# A nanobody against a ribonuclease P protein

The surface our nanobody covers is one face of a helix, together with the neighbouring strands and loop, on the ribonuclease P protein component from the Parcubacteria group.

Target: MLAKKYRLPVHKIFKIRGRTSGNNYFSVKITGNTLGFNRFGAVIGAKVSKKAVVRNKLRRLIFNTVRQNYKNMESPSGLDVLIIMKPAAVNLSEQEIKNLIIGALQRYVQ

Starting nanobody: EVQLVESGGGLVQPGGSLRLSCAASGRTLSSGVIAWFRQAPGQEREFVAGIHLLEKKTLYADSVRGRFTNSRDNSKNTLYLQMNSLRAEDTAVYYCAADFFGPSDRMSDESQYLYWGQGTLVTVSS

Predicted complex (target, then binder):
């Protein structure tokens, strides 16, 4: 599980206005911070699943994928990164979700 | 480390066929976009063909539609470009490119691609 230090606080999630990119399954919003380390948020809305247990499981999957595939959390570049799951992603396997998150990290976070 | 390696280029007469391969290592070709671009001498690099792997959407440049076909072999982690009815204007270095997140509506935009192969030369000449 990704350490709490590296997770976006809830109040920041609604304030991110950085660059947005995405595909049919995920949107990614990115903005700079002044902290010297990267932070990650994950949003899974009710349209993806009405069940909070499922949404929490998906959030944990995203954060675990980030932890496992991004070792240099202490970075001079300092980015706040918000990953937003879209409803079409409900049909993806767990491995397909992991692969897309890894791809997003490779593309947007160094 | 992600690497893309192209092969299958060569000399062929007009009307002939070639099959190019792009072998990927370091990542499975299971998500994102993967595409072929080409560059003729003195020309800008141009999009040839691409596929968004999860959305299963394909796009071909107008100049190759009906003659070129993408396919893949998941067991070999390889993308193929079957090139039929080759013409002199198809002469170029062909590059494989990938991005494992990229949106399907920007497949022809070379700036979307993070990983590039070294290229393989195709010469179509009498």
């Amino acid at each position: 599980m990704l350490a709490k230090k590296y997770r976006l606080p809830v109040h920041k999630i609604f304030k991110i206005r950085g660059r947005t990119s995405g595909n049919n399954y995920f949107s990614v919003k990115i903005t700079g911070n002044t902290l010297g380390f990267n932070r990650f948020g994950a949003v899974i809305g009710a349209k993806v699943s009405k069940k909070a247990v499922v949404r929490n499981k998906l959030r944990r999957l995203i954060f675990n994928t980030v932890r496992q595939n991004y070792k240099n959390m202490e970075s001079p570049s300092g980015l706040d990164v918000l990953i937003i799951m879209k409803p079409a992603a409900v049909n993806l396997s767990e491995q397909e979700i992991k692969n897309l998150i890894i791809g997003a990290l490779q593309r947007y976070v160094q | 480390e992600v690497q893309l390696v192209e092969s299958g280029g060569g000399l062929v007469q007009p009307g002939g066929s070639l099959r190019l391969s792009c072998a990927a290592s370091g990542r499975t070709l299971s998500s994102g976009v993967i595409a072929w671009f080409r560059q003729a001498p003195g020309q800008e690099r141009e999009f040839v063909a691409g596929i968004h792997l999860l959305e299963k959407k394909t796009l071909y440049a107008d100049s190759v539609r009906g003659r070129f076909t993408n396919s893949r072999d998941n067991s070999k982690n390889t993308l193929y470009l079957q090139m039929n009815s080759l013409r002199a204007e198809d002469t170029a270095v062909y590059y494989c490119a990938a991005d494992f997140f990229g949106p399907s509506d920007r497949m022809s935009d070379e700036s979307q691609y993070l990983y590039w192969g070294q290229g393989t030369l195709v010469t179509v000449s009498s």

Residues are numbered sequentially along each chain, without an antibody numbering scheme. Every structure here is predicted, and every change in binding is a computational model's judgement of that structure, not a measurement.

At the start, the binder's CDR1 meets target N99, L100 and Q106, and CDR2 lies by target N24 and Y25. In CDR3, binder F101 sits between helix and strands, while binder D99 pairs with target R107.

## 1. F100H and Y115I

We begin with F100H and Y115I, and predicted affinity is much lower. Both original CDR3 rings only graze the target, near its Q106, yet the model cannot place the variant reliably. Perhaps they support the loop's shape. We keep the starting design.

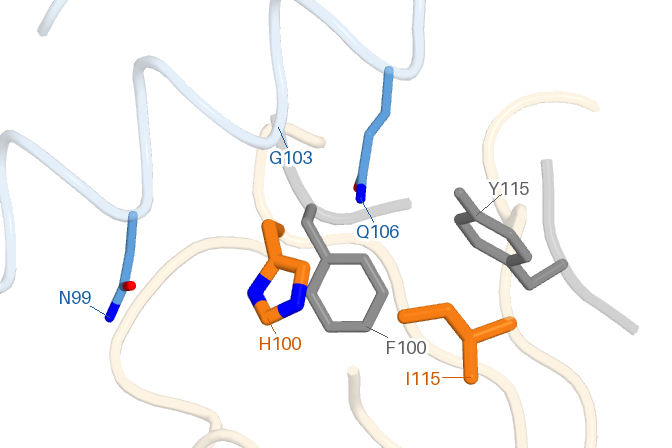
F100H and Y115I near target N99, G103 and Q106, with old side chains gray, new ones orange and target residues blue. Only one of the repeated predictions is pictured each time, with dashes for its possible hydrogen bonds; the text follows the consensus of the predictions, so the two can differ.

## 2. S30N and Q112I

S30N with Q112I is expected to help. Binder position 30 trades its hydrogen bond to target N99 for simple contact, and position 112 gives up its hydrogen bonds to target R107. Elsewhere, binder S31 gains contact with target N99, and binder P103 with target N23. These shifts do not clearly explain the gain, but both mutations carry forward as the best design so far.

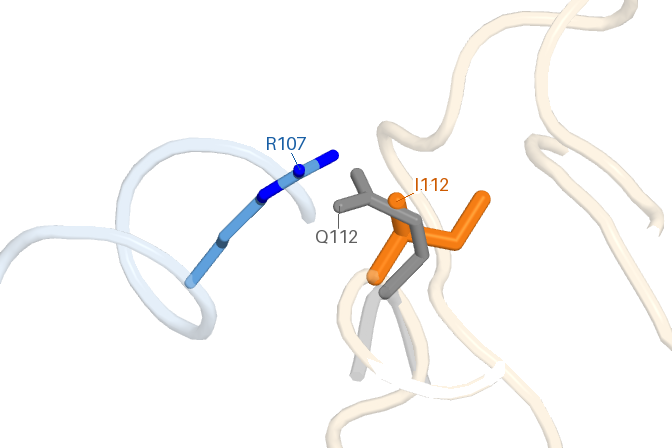
Q112I beside target R107.

## 3. S31H and I112Q

With S31H and I112Q, the nanobody is far less likely to bind, by the model. Binder S31 rests against target N99 and L100, where a histidine ring needs more room, and glutamine merely restores the starting residue at 112. With no dependable structure, we cannot divide the blame. Neither stays.

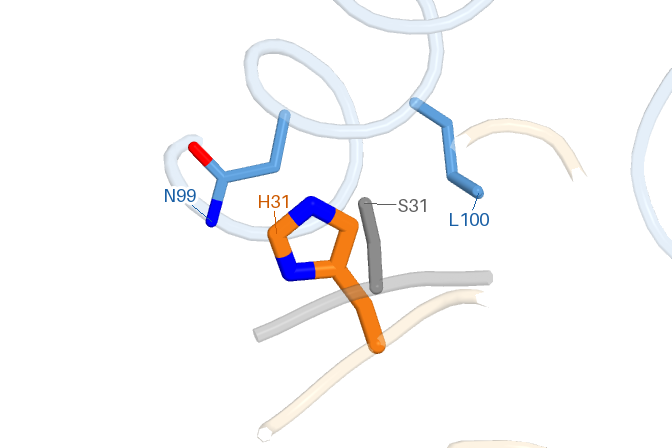
S31H beside target N99 and L100.

## 4. R27M and L54I

Predicted affinity falls sharply with R27M and L54I. Binder R27 hydrogen-bonds to target Q106 and the backbone of N99; methionine keeps only the contact with target I102. In CDR2, I54 still meets target E96 and L100 but loses Y25. New hydrogen bonds elsewhere apparently fail to compensate, and we discard the pair.

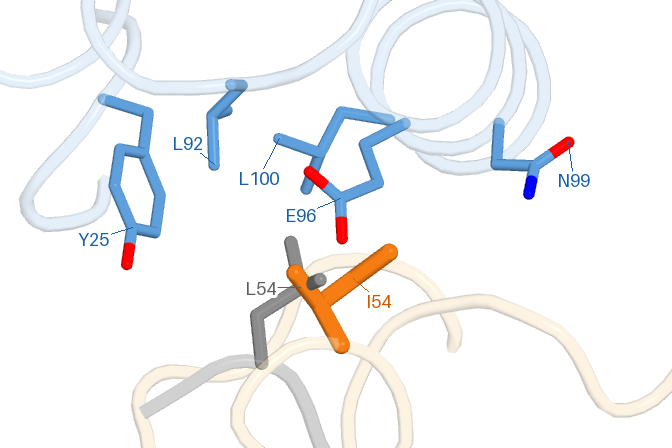
L54I among target Y25, L92, E96, N99 and L100.

## 5. R27N and S31H

Combining R27N and S31H is expected to hurt. Asparagine is polar but short, and it only brushes target Q106, losing the arginine's hydrogen bonds. Binder H31 keeps contact with target N99 and L100, so histidine can fit here, although binder F101 loses touch with that leucine. Lost reach at 27 is a plausible cause. The best design so far stands.

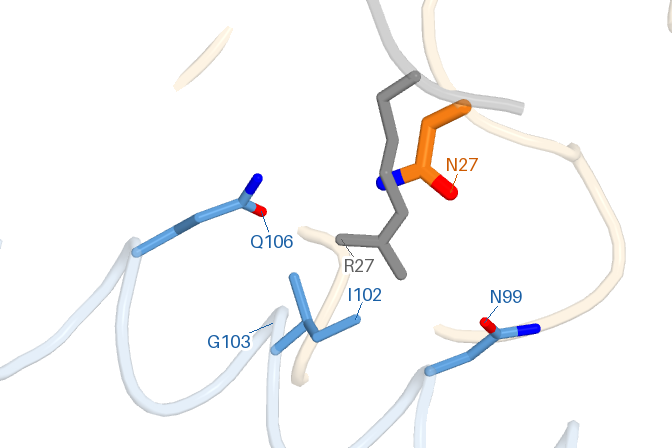
R27N near target N99, I102, G103 and Q106.

## 6. I112D and L114Q

Next come I112D and L114Q, which leave predicted affinity much lower. Binder D112 gains a salt bridge and a backbone hydrogen bond with target R107, while Q114 leaves the leucine's place against target Q106 for R107. An exposed salt bridge may not repay the loss of hydrophobic side chains. Both mutations are dropped.

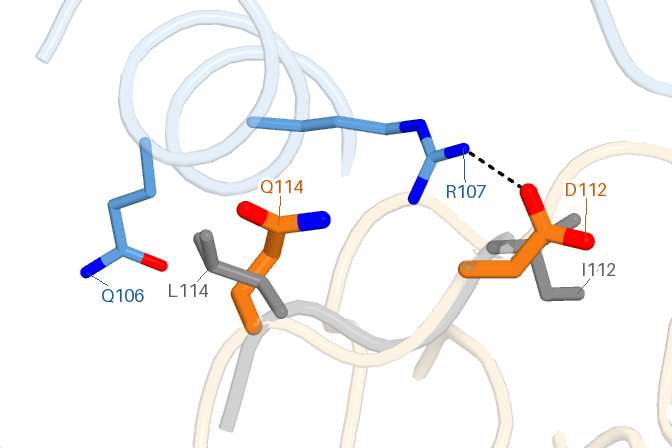
L114Q and I112D beside target Q106 and R107.

## 7. F101Q and P103Y

By the model, F101Q and P103Y make binding far less likely. Binder F101 fills a pocket lined by target G22, N23, F26, V28, L100, G103, A104 and Y108, and binder P103 touches target N23. Polar glutamine probably suits that largely nonpolar lining poorly, but the variant's position is uncertain. We keep neither change.

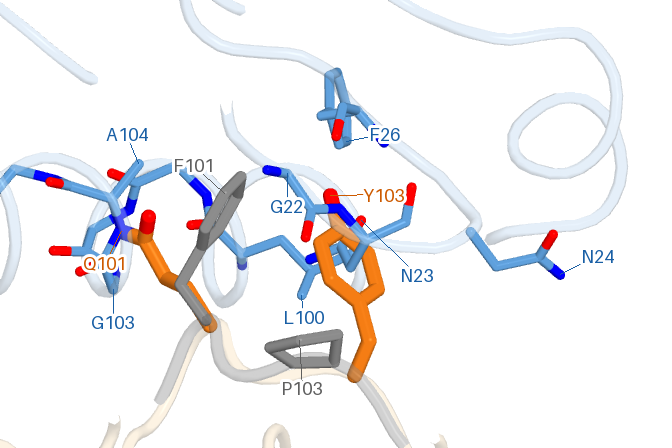
F101Q and P103Y laid onto the earlier design's pose, near target G22, N23, F26, L100, G103 and A104.

## 8. F101L and P103V

F101L and P103V are expected to hurt badly. Both side chains stay hydrophobic, yet no reliable complex emerges. Leucine may underfill the pocket by target F26 and Y108, or CDR3 may need proline's rigidity. This pair is set aside too.

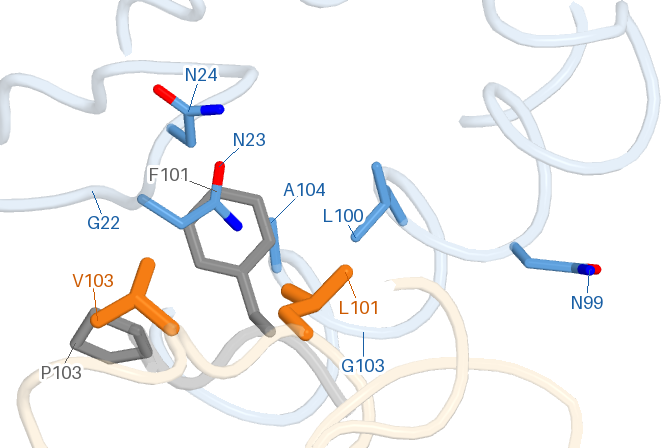
F101L and P103V laid onto the earlier design's pose, near target G22, N23, L100, G103 and A104.

## 9. D99G and P103V

For D99G with P103V, predicted affinity drops steeply. Glycine cannot make binder D99's salt bridge to target R107, and both substitutions could loosen CDR3. The model finds no convincing placement, so the aspartate and proline remain.

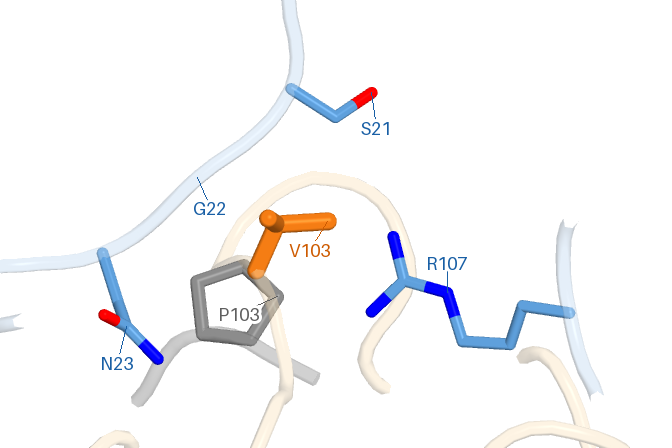
P103V near target S21, G22, N23 and R107.

## 10. P103L and Y115V

A variant carrying P103L and Y115V is much less likely to bind, by the model. The original residues touch target N23 and, faintly, Q106; the new contacts cannot be predicted with confidence. Each proline replacement has fared badly, though always alongside another mutation. We carry neither forward.

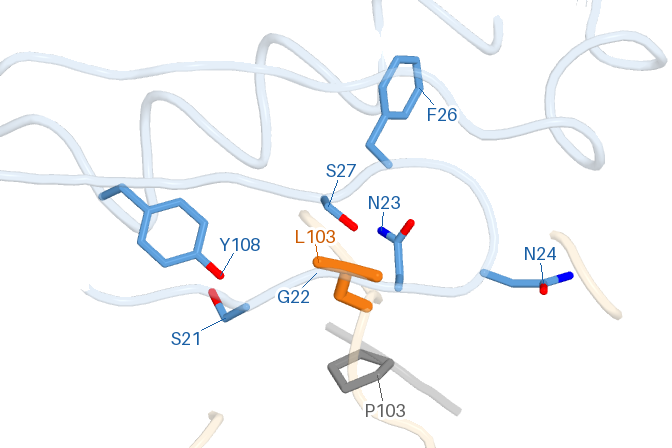
P103L laid onto the earlier design's pose, near target S21, G22, N23, N24, F26 and Y108.

## 11. N30S and S31V

With N30S and S31V, predicted affinity is higher. The restored binder S30 hydrogen-bonds to target N99 again. Binder V31 meets target N99 and L100 as serine did, but its methyl groups plausibly suit the leucine better. Binder Y115 also gains a hydrogen bond to target Q106. This becomes the best design so far, with I112 retained.

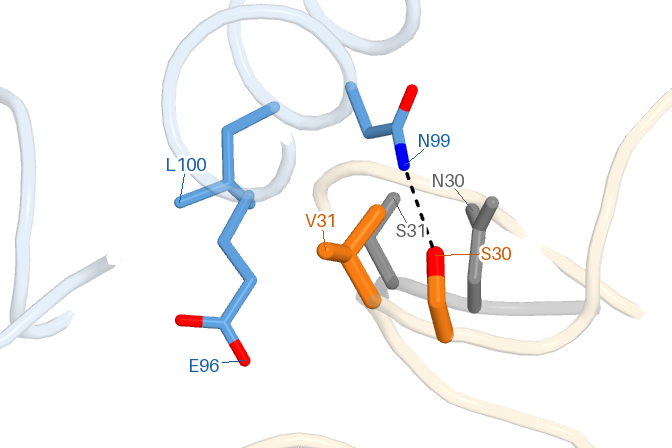
S31V and N30S beside target E96, N99 and L100.

## 12. S30R and V31L

S30R plus V31L is expected to hurt greatly. Both enlarge side chains lying close against the target helix at N99 and L100. Crowding is a reasonable guess, with no trustworthy structure to confirm it. Serine and valine stay.

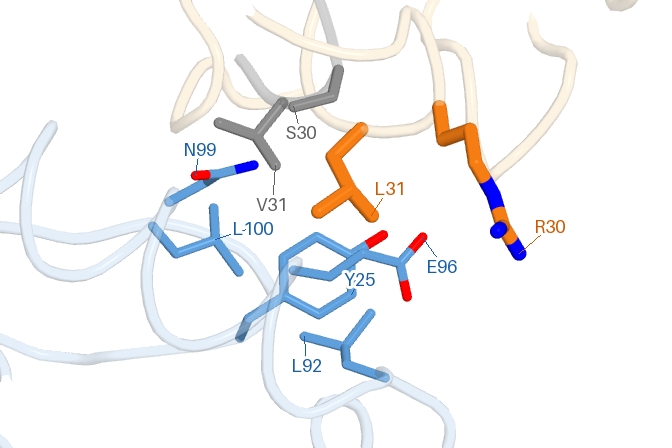
V31L and S30R near target Y25, L92, E96, N99 and L100.

## 13. V31T and L54I

V31T and L54I make binding less likely, by the model. Binder T31 keeps target N99 and L100 and adds E96, while I54 loses E96 but keeps Y25, L92 and L100. The contacts change little; a hydroxyl beside the target's leucine, or isoleucine's different branching, may be the cost. Neither is adopted.

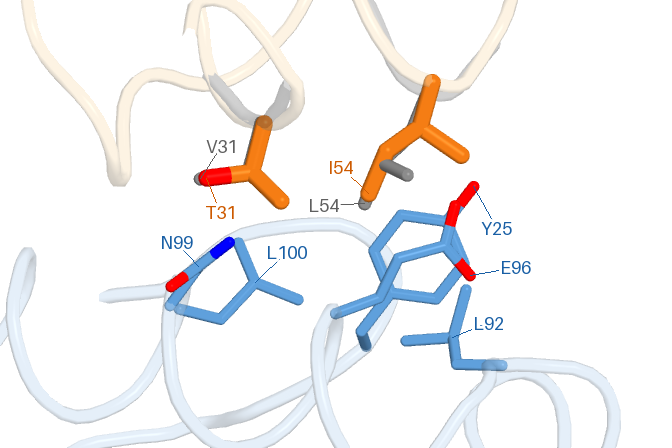
L54I and V31T among target Y25, L92, E96, N99 and L100.

## 14. V31I and F101L

Predicted affinity is far lower with V31I and F101L. Isoleucine adds bulk by target L100, and leucine again removes the ring from the pocket, this time with binder P103 intact. The placement is again unreliable, which strengthens the case for phenylalanine without isolating it. We leave both behind.

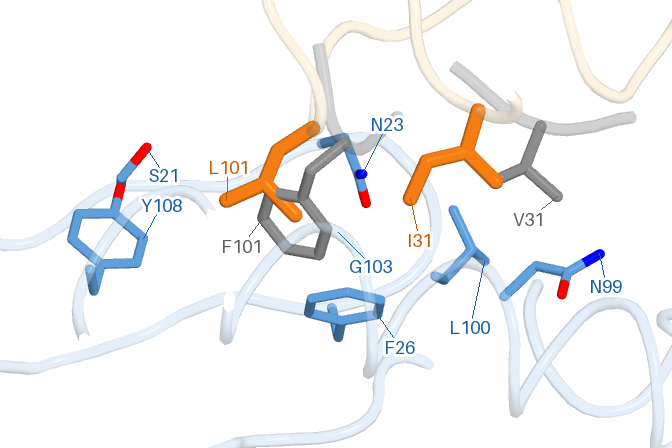
F101L and V31I near target S21, N23, F26, N99, L100, G103 and Y108.

## 15. F100V and R106Y

Together, F100V and R106Y are expected to hurt severely. Binder R106 sits near target R107, so tyrosine should relieve a repulsion, yet the model cannot settle on a complex. As in variant 1, the lightly contacting binder F100 is lost, hinting at a structural role. The best design so far is unchanged.

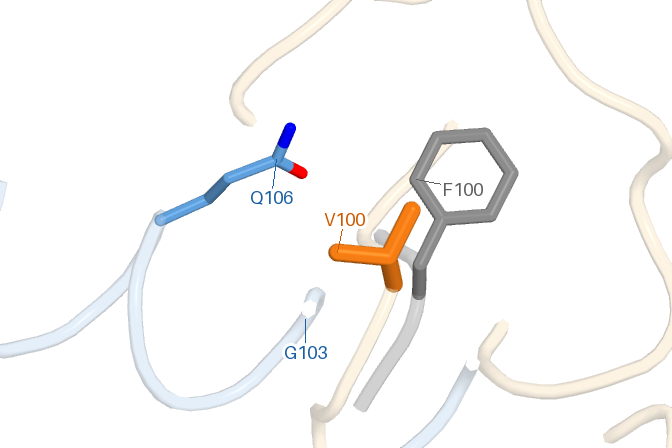
F100V beside target G103 and Q106.

## 16. H52R and Y115F

H52R and Y115F make the nanobody more likely to bind, by the model. Binder H52 only skims target Y25, and arginine makes no stable contact. Binder F115 loses the hydrogen bond to target Q106 but still lies against it. The gain may be indirect: binder S104 and S111 now form backbone hydrogen bonds to target G22 and R107 respectively, and binder P103 shifts from target N23 to R107. We keep both mutations.

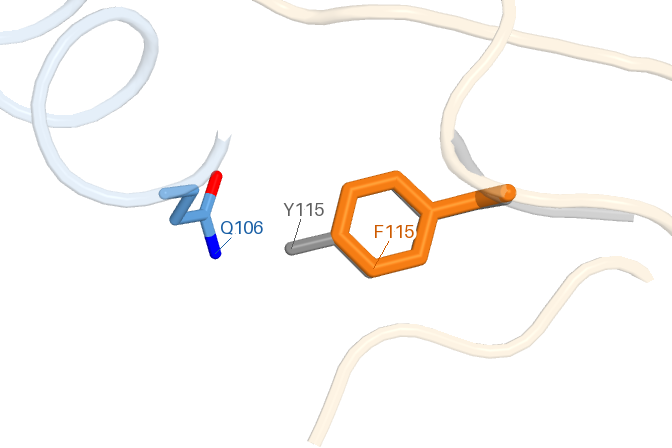
Y115F beside target Q106.

## 17. R27S and L114Y

R27S with L114Y gives much lower predicted affinity. Binder S27 still hydrogen-bonds to target Q106 but loses I102 and the N99 backbone. Binder Y114 leaves target Q106 to touch R107 and hydrogen-bond to Q110, while binder E55 loses target N24 and Y25. The new bonds apparently do not offset the losses, and we keep neither mutation.

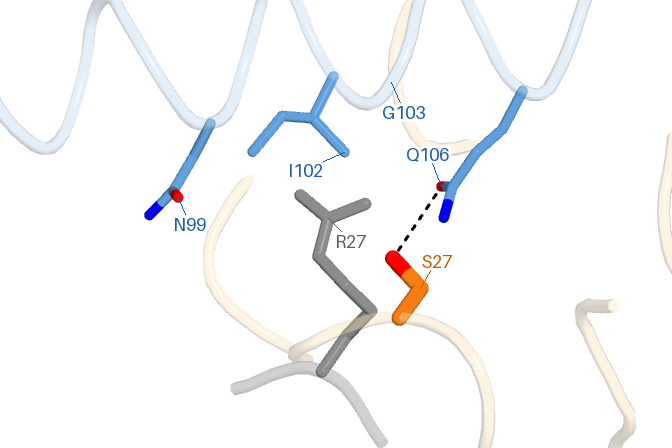
R27S near target N99, I102, G103 and Q106.

## What this target wants from a binder

The best design overall is variant 16, which carries S31V, H52R, Q112I and Y115F. Its interface is confidently modelled, and its predicted affinity is far higher than at the start.

Final nanobody: EVQLVESGGGLVQPGGSLRLSCAASGRTLSVGVIAWFRQAPGQEREFVAGIRLLEKKTLYADSVRGRFTNSRDNSKNTLYLQMNSLRAEDTAVYYCAADFFGPSDRMSDESIYLFWGQGTLVTVSS

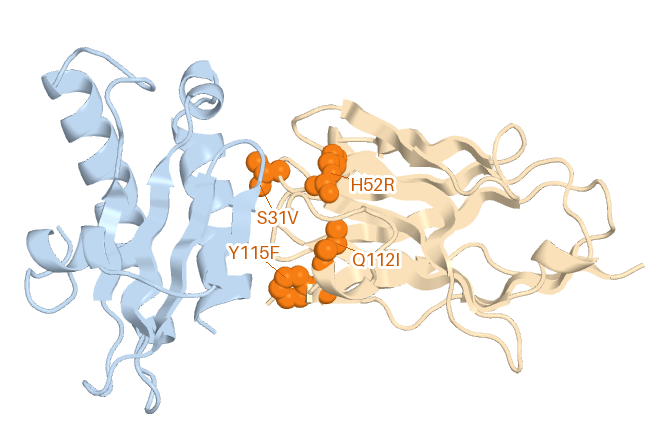
The final complex, with the target pale blue, the binder pale orange and side chains that differ from the start as orange spheres.

Because mutations came in pairs, preferences at single positions are inferences. The predictions favor an aromatic anchor, binder F101, between the target's helix and strands, with F100 and P103 preserved beside it. Along the helix they favor a long hydrogen-bond donor at binder 27, serine at 30 facing target N99, and a compact hydrophobic valine at 31 against target L100. In CDR2, they favor keeping L54 against target Y25 and L92, and E55 by target N24.

Around target Q106 and R107, they favor the acidic binder D99, hydrophobic side chains at 112 and 114, and an aromatic ring at 115. They argue against shortening binder 27, enlarging 31 beyond valine, stripping rings from CDR3, or trading hydrophobic residues for polar ones simply to add a salt bridge.